The target is a bacterial DUF2185 domain-containing protein.

Target sequence: MAISNWVFSDEPNVMVITTRNIINNINPILSVWHDEEDRMWQFLDGTDVNEEDAMIVSLEKIVDIDNSVEEVSNLPLGWVAWREQKGSAWREQKGSAWKKQRG

Starting nanobody, numbered sequentially along the chain: DVQLVESGGGLVQPGGSLRLSCAASGFTFSTYIMGWFRQAPGKEREFIGAITGSGRYRFYAISEKGRFTISRDNSKNTLYLQMNSLRPEDTAVYYCAKLSKYRIDEESFYDYWGQGTLVTVSS

Predicted starting complex, target first:
């Protein structure tokens, strides 16, 4: 059999948070959160998230949009990965130390 | 055993407000998306809205925009529905439910349900 290419420990159909602008290909994914409280993944464009723009999609939908998120598939609970632009290397840090994200 | 118990229903006049509660037990409440549904007499069960485990994001059916607010208190394992500007058309049995799959507006993807609380909006 061909080797499976799925790299996240979460199943492809688990629910994750993103935004309309990412789904509509207006903004790139610039931050990835793995929240400790509810174990939710968030795939955001680095700006403050208006609740009305939030969407729930499958994790596999995110990977279809931008497979570079696979590079942070091992991001620990409570951590954030971020980058300045699409194509840049991801930086990782604990979410408790994050100064760019506002709820 | 997973249990969901709704309360707070009752008779209210048009234009009034009501807050429903859903007490949850038997699972790690804070990690699950929870939803509210309602069923009016003779109608199919209707999605009202859902809230993420942390409470950071809320999602509402288009028809309920602006009148209903979902919230949760994870320290009390309780889900809430605040209903304002109630109309006779809001008369229904209201259910809370625990999501198990990836579509928040699909009732077959909720694996546990409360028994419901009746809301009657009448003068």
């Amino acid at each position: 059999m061909a080797i499976s290419n799925w790299v996240f420990s979460d199943e492809p159909n688990v629910m994750v948070i993103t935004t309309r602008n990412i789904i509509n290909n207006i903004n790139p994914i610039l931050s990835v959160w793995h929240d400790e409280e509810d174990r939710m993944w968030q795939f955001l464009d680095g700006t403050d998230v208006n609740e009305e723009d939030a969407m729930i999609v499958s994790l596999e939908k995110i990977v279809d949009i931008d497979n570079s998120v696979e590079e942070v598939s091992n991001l620990p609970l409570g951590w954030v990965a971020w980058r300045e632009q699409k194509g840049s290397a991801w930086r990782e840090q604990k979410g408790s130390a994050w100064k760019k994200q506002r709820g | 055993d997973v249990q969901l118990v709704e309360s707070g229903g009752g008779l209210v006049q048009p234009g009034g407000s009501l807050r429903l509660s859903c007490a949850a037990s038997g699972f790690t409440f804070s990690t699950y998306i929870m939803g509210w549904f309602r069923q009016a007499p003779g109608k199919e069960r209707e999605f009202i809205g859902a809230i993420t485990g942390s409470g950071r994001y809320r999602f509402y059916a288009i028809s309920e925009k602006g009148r209903f607010t979902i919230s949760r208190d994870n320290s009390k394992n309780t889900l809430y529905l605040q209903m304002n500007s109630l109309r006779p058309e809001d008369t229904a049995v209201y259910y809370c439910a625990k999501l198990s799959k990836y579509r928040i507006d699909e009732e077959s993807f909720y694996d546990y349900w409360g028994q419901g609380t009746l809301v009657t909006v009448s003068s």

All structures and binding effects described here are computational predictions, not experimental measurements.

## Step 1: Tyr102 to Phe

Mutating tyrosine 102 to phenylalanine in the binder's CDR3 leaves predicted affinity about unchanged. Tyrosine lies against target Asn13 and Met15; phenylalanine keeps only Asn13, adding a hydrogen bond between their backbones. Binder Thr52 gains target Met40, while binder Leu99 loses Met15. These changes may offset one another, and the starting sequence remains the working design.

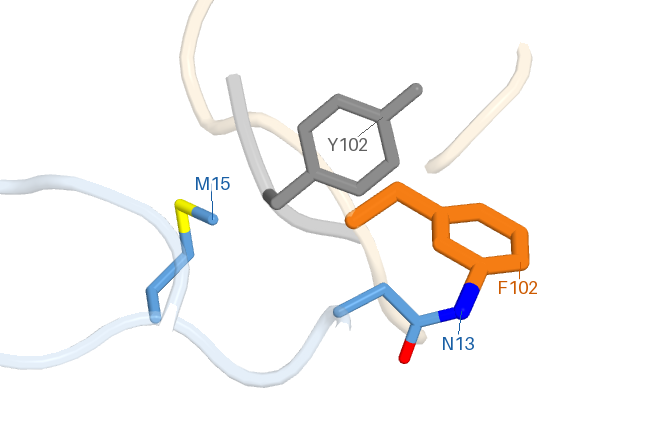
Tyrosine 102 (gray) to phenylalanine (orange), with target Asn13 and Met15 in blue. These views use one predicted model apiece and draw its polar contacts as dashes; the text counts only contacts that most of the models share.

## Step 2: Lys101 to Arg

With lysine 101 to arginine in CDR3, computed binding goes up. Lysine only grazes target Met15, whereas arginine forms a salt bridge with target Glu11 and rests against Asn13. Its broad, charged guanidinium group probably suits this polar loop. Binder Tyr102 also gains hydrogen bonds to Asn13, and binder Thr52 meets target Met40, although binder Leu99 and Tyr102 leave Met15. Arg101 enters the working design.

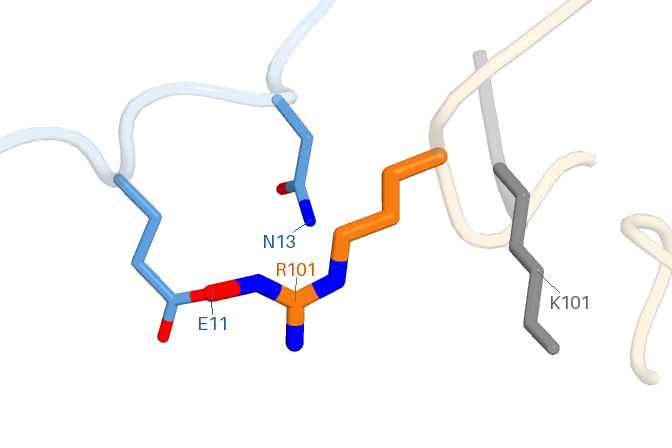
Lysine 101 to arginine, with target Glu11 and Asn13.

## Step 3: Arg58 to Ser

Changing arginine 58 to serine in CDR2 is predicted to destabilize the complex greatly. Arginine holds target Glu51 through a salt bridge and a backbone hydrogen bond, while serine makes no lasting contact. A hydrogen bond from binder Tyr102 to target Asn13 also disappears. Losing the charge pair likely contributes, and Arg58 stays.

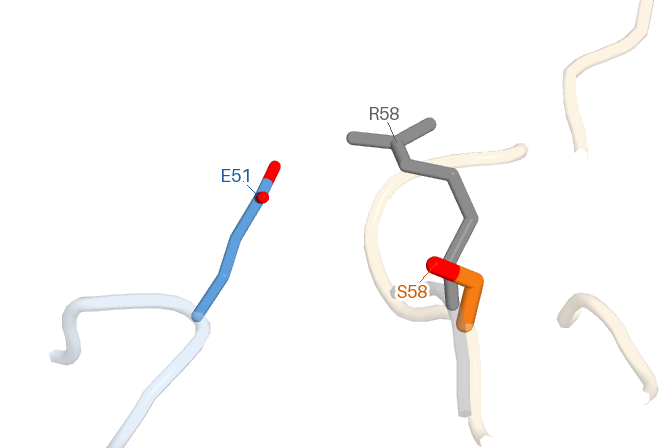
Arginine 58 to serine, with target Glu51.

## Step 4: Tyr57 to Leu

Tyrosine 57 to leucine, in CDR2, scores far below the working design. Tyrosine nestles against target Ile17, Gln42, Val49 and Ala54 and hydrogen-bonds to Gln42. The leucine variant cannot be placed reliably, so its contacts are unknown, but hydrophobicity alone appears insufficient here. Tyr57 is retained.

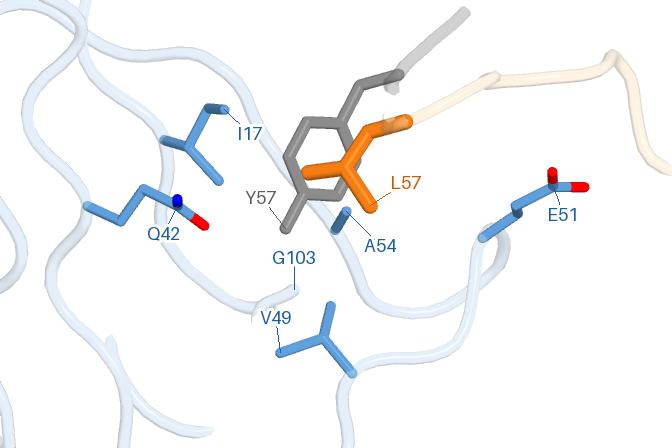
Tyrosine 57 to leucine, with target residues including Ile17, Gln42, Val49 and Ala54.

## Step 5: Ser54 to Gly

On mutating serine 54 to glycine in CDR2, predicted affinity falls. Serine touches target Glu37 and Asp38 and hydrogen-bonds to Asp38 through both backbone and side chain. Glycine preserves only the backbone bond, suggesting that the hydroxyl is a useful partner for this acidic loop. Ser54 stays.

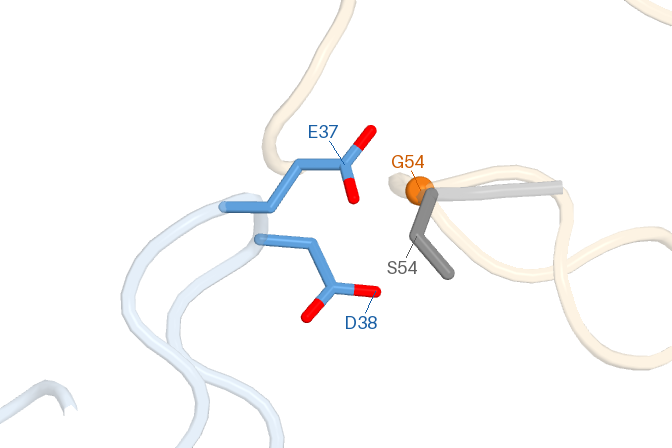
Serine 54 to glycine, with target Glu37 and Asp38.

## Step 6: Phe59 to Leu

The CDR2 mutation of phenylalanine 59 to leucine is expected to hurt binding severely. Phenylalanine covers a hydrophobic patch formed by Ile17, Ala54, Met55 and Ile56 on the target's strands. With leucine, no dependable binding arrangement emerges. The smaller side chain may be unable to span the patch, and it is not adopted.

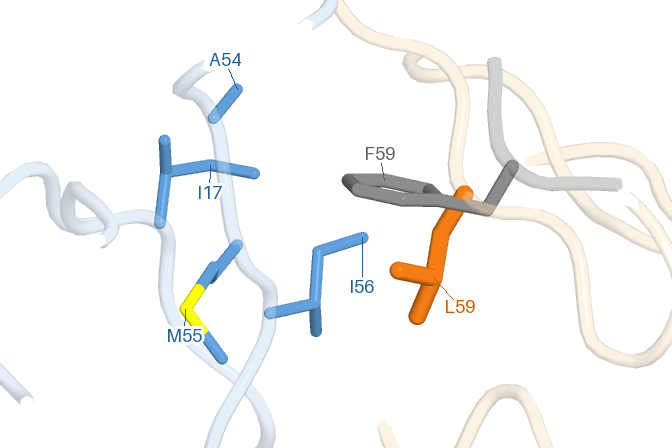
Phenylalanine 59 to leucine, with target Ile17, Ala54, Met55 and Ile56.

## Step 7: Arg103 to Met

With arginine 103 to methionine in CDR3, computed binding goes down sharply. Both residues merely brush target Met15, so direct contacts do not explain the result. Elsewhere, binder Ser54 loses packing against target Asp38, and binder Tyr102 loses its backbone bond to target Asn13. The effect may be indirect, and Arg103 is kept.

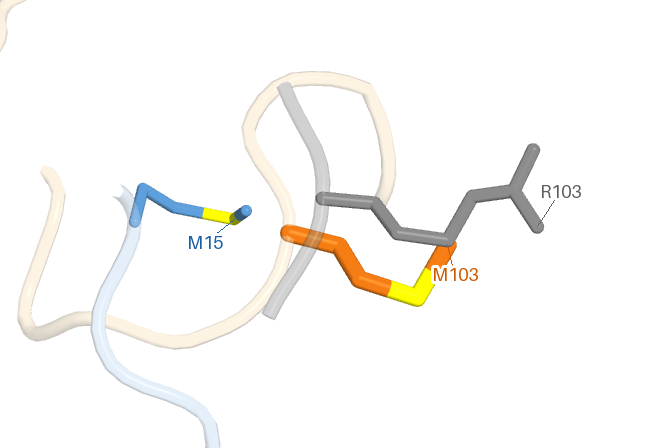
Arginine 103 to methionine, with target Met15.

## Step 8: Arg58 to Ala

Arginine 58 to alanine scores below the working design and is dropped. Like serine, alanine gives up both the salt bridge and the backbone hydrogen bond to target Glu51, supporting a role for the long, positive side chain. The contacts do not show why alanine costs less than serine.

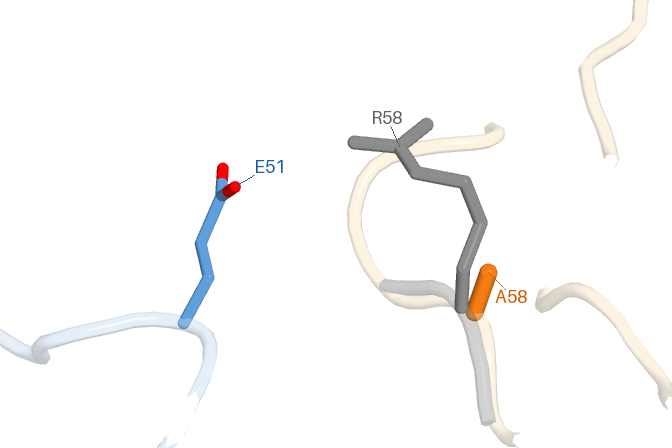
Arginine 58 to alanine, with target Glu51.

## Step 9: Phe59 to Ile

When the mutation is phenylalanine 59 to isoleucine, predicted affinity falls steeply. The ring's packing against target Ile17, Ala54, Met55 and Ile56 gives way to an uncertain model of the complex. As with leucine, a branched aliphatic group seems a poor substitute for a broad, flat ring. Phe59 remains.

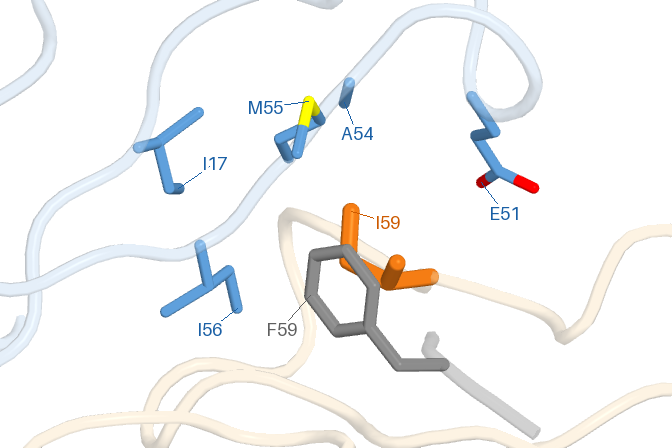
Phenylalanine 59 to isoleucine, with target Ile17, Glu51, Ala54, Met55 and Ile56.

## Step 10: Tyr102 to Thr

Tyrosine 102 to threonine scores about level with the working design. Tyrosine now packs against target Asn13 and makes backbone and side-chain hydrogen bonds with it, while threonine only skims Asn13 and Met15. Those interactions apparently bring little net benefit. The working design is unchanged.

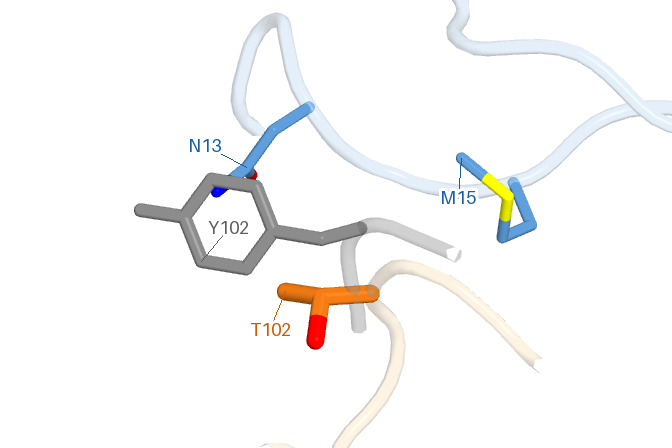
Tyrosine 102 to threonine, with target Asn13 and Met15.

## Step 11: Tyr57 to Lys

Mutating tyrosine 57 to lysine is predicted to destabilize the complex strongly. Tyrosine contacts target Ile17, Gln42, Val49 and Ala54, whereas the lysine variant has no trustworthy placement. A flexible, charged chain probably fits this largely nonpolar surface poorly, and the mutation is discarded.

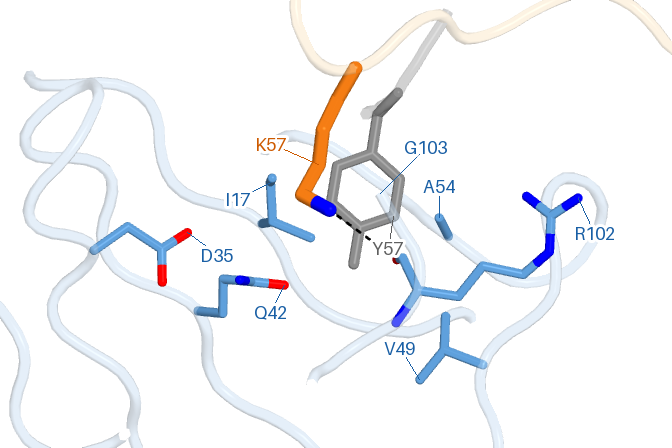
Tyrosine 57 to lysine, with target residues including Ile17, Asp35, Gln42, Val49 and Ala54.

## Step 12: Ser30 to Asn

In CDR1, serine 30 to asparagine is expected to help binding. Serine scarcely reaches target Glu37 and Asp38, but asparagine hydrogen-bonds to the backbone of Glu37. Its longer side chain plausibly brings an amide within range of the loop. Asn30 joins Arg101 in the working design.

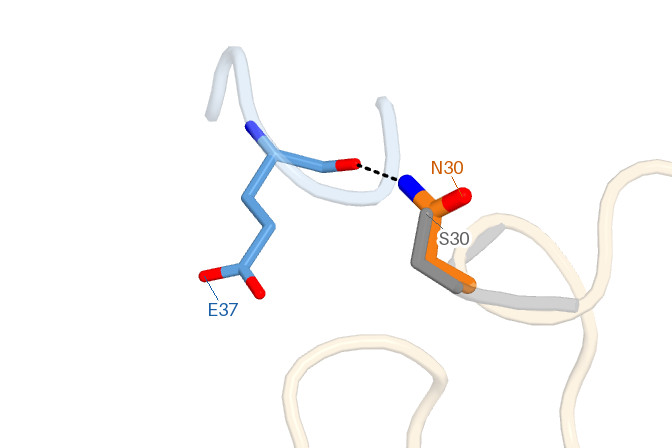
Serine 30 to asparagine, with target Glu37.

## Step 13: Phe59 to Asp

Phenylalanine 59 to aspartate scores far below the working design and is set aside. The ring that covers target Ile17, Ala54, Met55 and Ile56 is gone, and the binder's position becomes uncertain. Aspartate would offer little nonpolar surface, and burying its charge on this patch is likely costly.

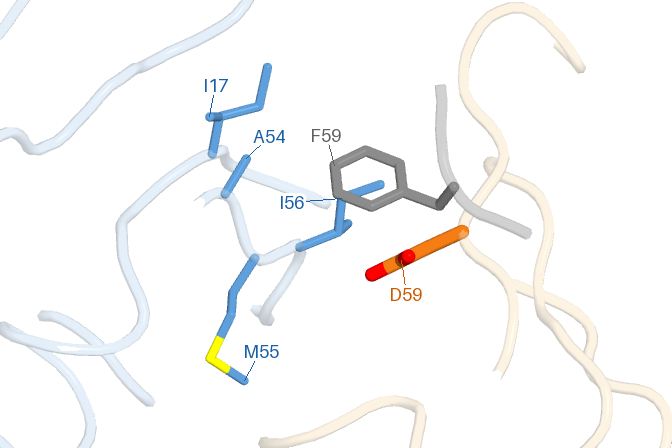
Phenylalanine 59 to aspartate, with target Ile17, Ala54, Met55 and Ile56.

## Step 14: Tyr57 to Asn

After mutation of tyrosine 57 to asparagine, computed binding goes down by a wide margin. Tyrosine lies against target Ile17, Gln42 and Ala54 and hydrogen-bonds to Gln42; the variant yields no reliable complex. Together with leucine and lysine, this suggests that the site needs the reach and surface of the ring, perhaps with its hydroxyl. Tyr57 stays.

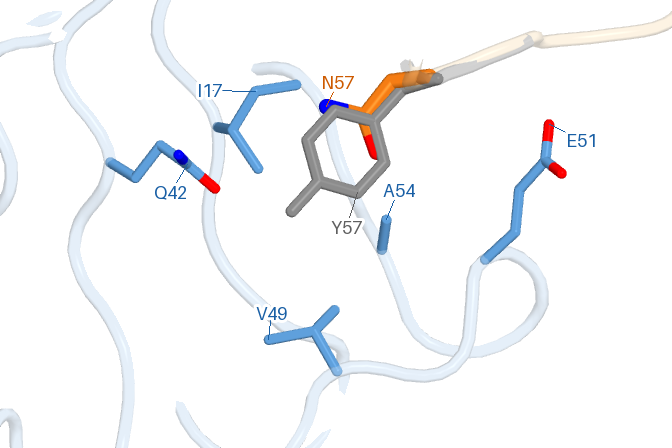
Tyrosine 57 to asparagine, overlaid on the earlier design's pose, with target Ile17, Gln42, Val49, Glu51 and Ala54.

## Step 15: Ile33 to Leu

With isoleucine 33 to leucine in CDR1, predicted affinity falls. Isoleucine sits against target Met15 and Met40, while leucine contacts target Ile56 instead. Binder Tyr102 also loses its backbone bond to target Asn13. Because the two side chains are the same size, their branching probably matters. Ile33 is retained.

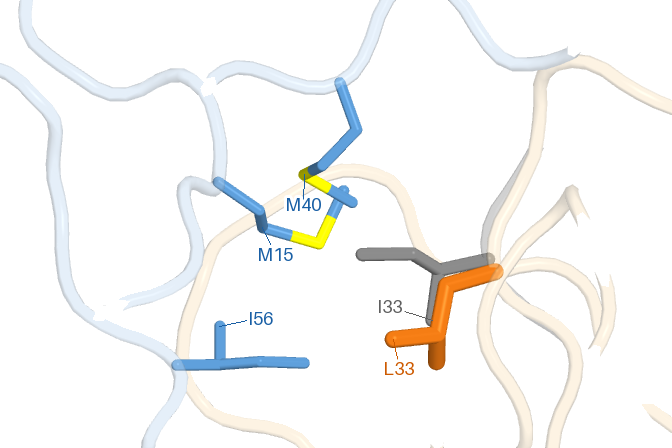
Isoleucine 33 to leucine, with target Met15, Met40 and Ile56.

## Step 16: Asn30 to Lys

Changing asparagine 30 to lysine is expected to hurt binding. The hydrogen bond to the backbone of target Glu37 disappears, and lysine hardly meets Glu37 or Asp38 despite their opposite charge. Binder Phe59 also loses target Ala54. A well-placed hydrogen bond seems more useful here than a nearby positive charge, and Asn30 stays.

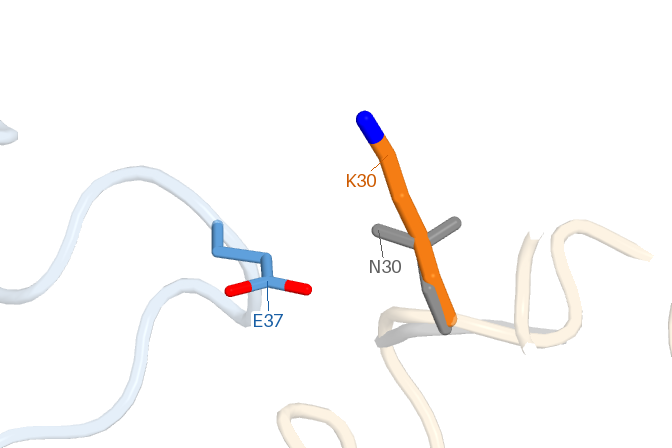
Asparagine 30 to lysine, with target Glu37.

## Step 17: Tyr102 to Gly

On mutating tyrosine 102 to glycine, predicted affinity rises. Glycine gives up packing against target Asn13 but keeps the bond between their backbones. Neighboring binder Arg101 gains a hydrogen bond to Asn13 and packing against target Glu11 and Val14. Glycine may give the loop room or flexibility that phenylalanine and threonine do not. Gly102 is carried forward.

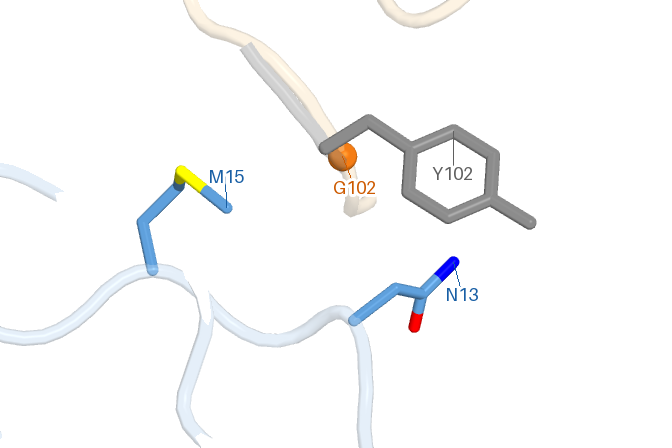
Tyrosine 102 to glycine, with target Asn13 and Met15.

## Step 18: Ile33 to Phe

Isoleucine 33 to phenylalanine is predicted to destabilize the complex severely. The ring keeps contact with target Met15 and Met40 and adds Ile56, but binder Arg101 loses its hydrogen bond to target Asn13. The added bulk may disturb the surrounding fit, although the contacts alone do not explain so large a penalty. Ile33 remains.

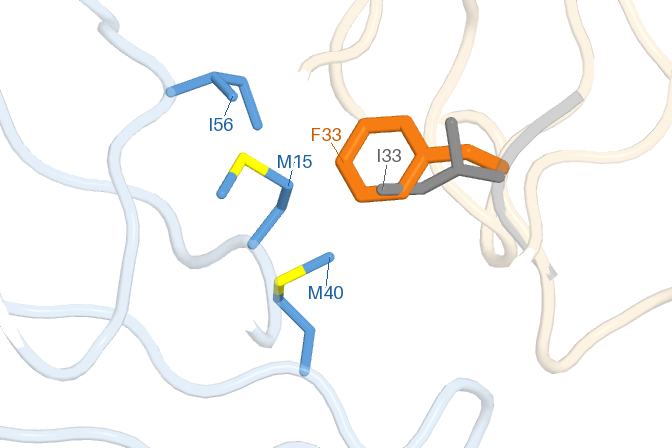
Isoleucine 33 to phenylalanine, with target Met15, Met40 and Ile56.

## Final design and target preferences

The best design, reached in step 17, combines serine 30 to asparagine, lysine 101 to arginine and tyrosine 102 to glycine. It scores far above the starting nanobody.

Final sequence: DVQLVESGGGLVQPGGSLRLSCAASGFTFNTYIMGWFRQAPGKEREFIGAITGSGRYRFYAISEKGRFTISRDNSKNTLYLQMNSLRPEDTAVYYCAKLSRGRIDEESFYDYWGQGTLVTVSS

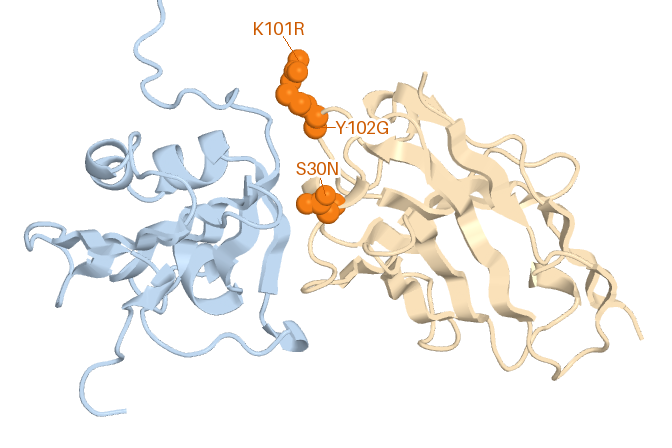
The final complex, with the target in pale blue, the binder in pale orange and the mutated side chains as orange spheres.

The predictions favor an interface centered on the binder's CDR2. Aromatic Tyr57 and Phe59 cover the hydrophobic surface around target Ile17 and Ala54, with Tyr57 also bonding to target Gln42. Beside them, positively charged Arg58 pairs with target Glu51, and the hydroxyl of binder Ser54 engages target Asp38.

In CDR1, the preference is for an amide at position 30 to reach the backbone of target Glu37, and isoleucine at 33 against target Met15 and Met40. In CDR3, it is for arginine at 101 against target Glu11, Asn13 and Val14, with glycine next to it at the tolerant position 102. Binder Arg103 is worth keeping despite its minimal direct contact.

The predictions disfavor nonaromatic replacements at binder positions 57 and 59, small neutral residues at 58, glycine at 54, lysine at 30, methionine at 103, and altered branching or extra bulk at 33.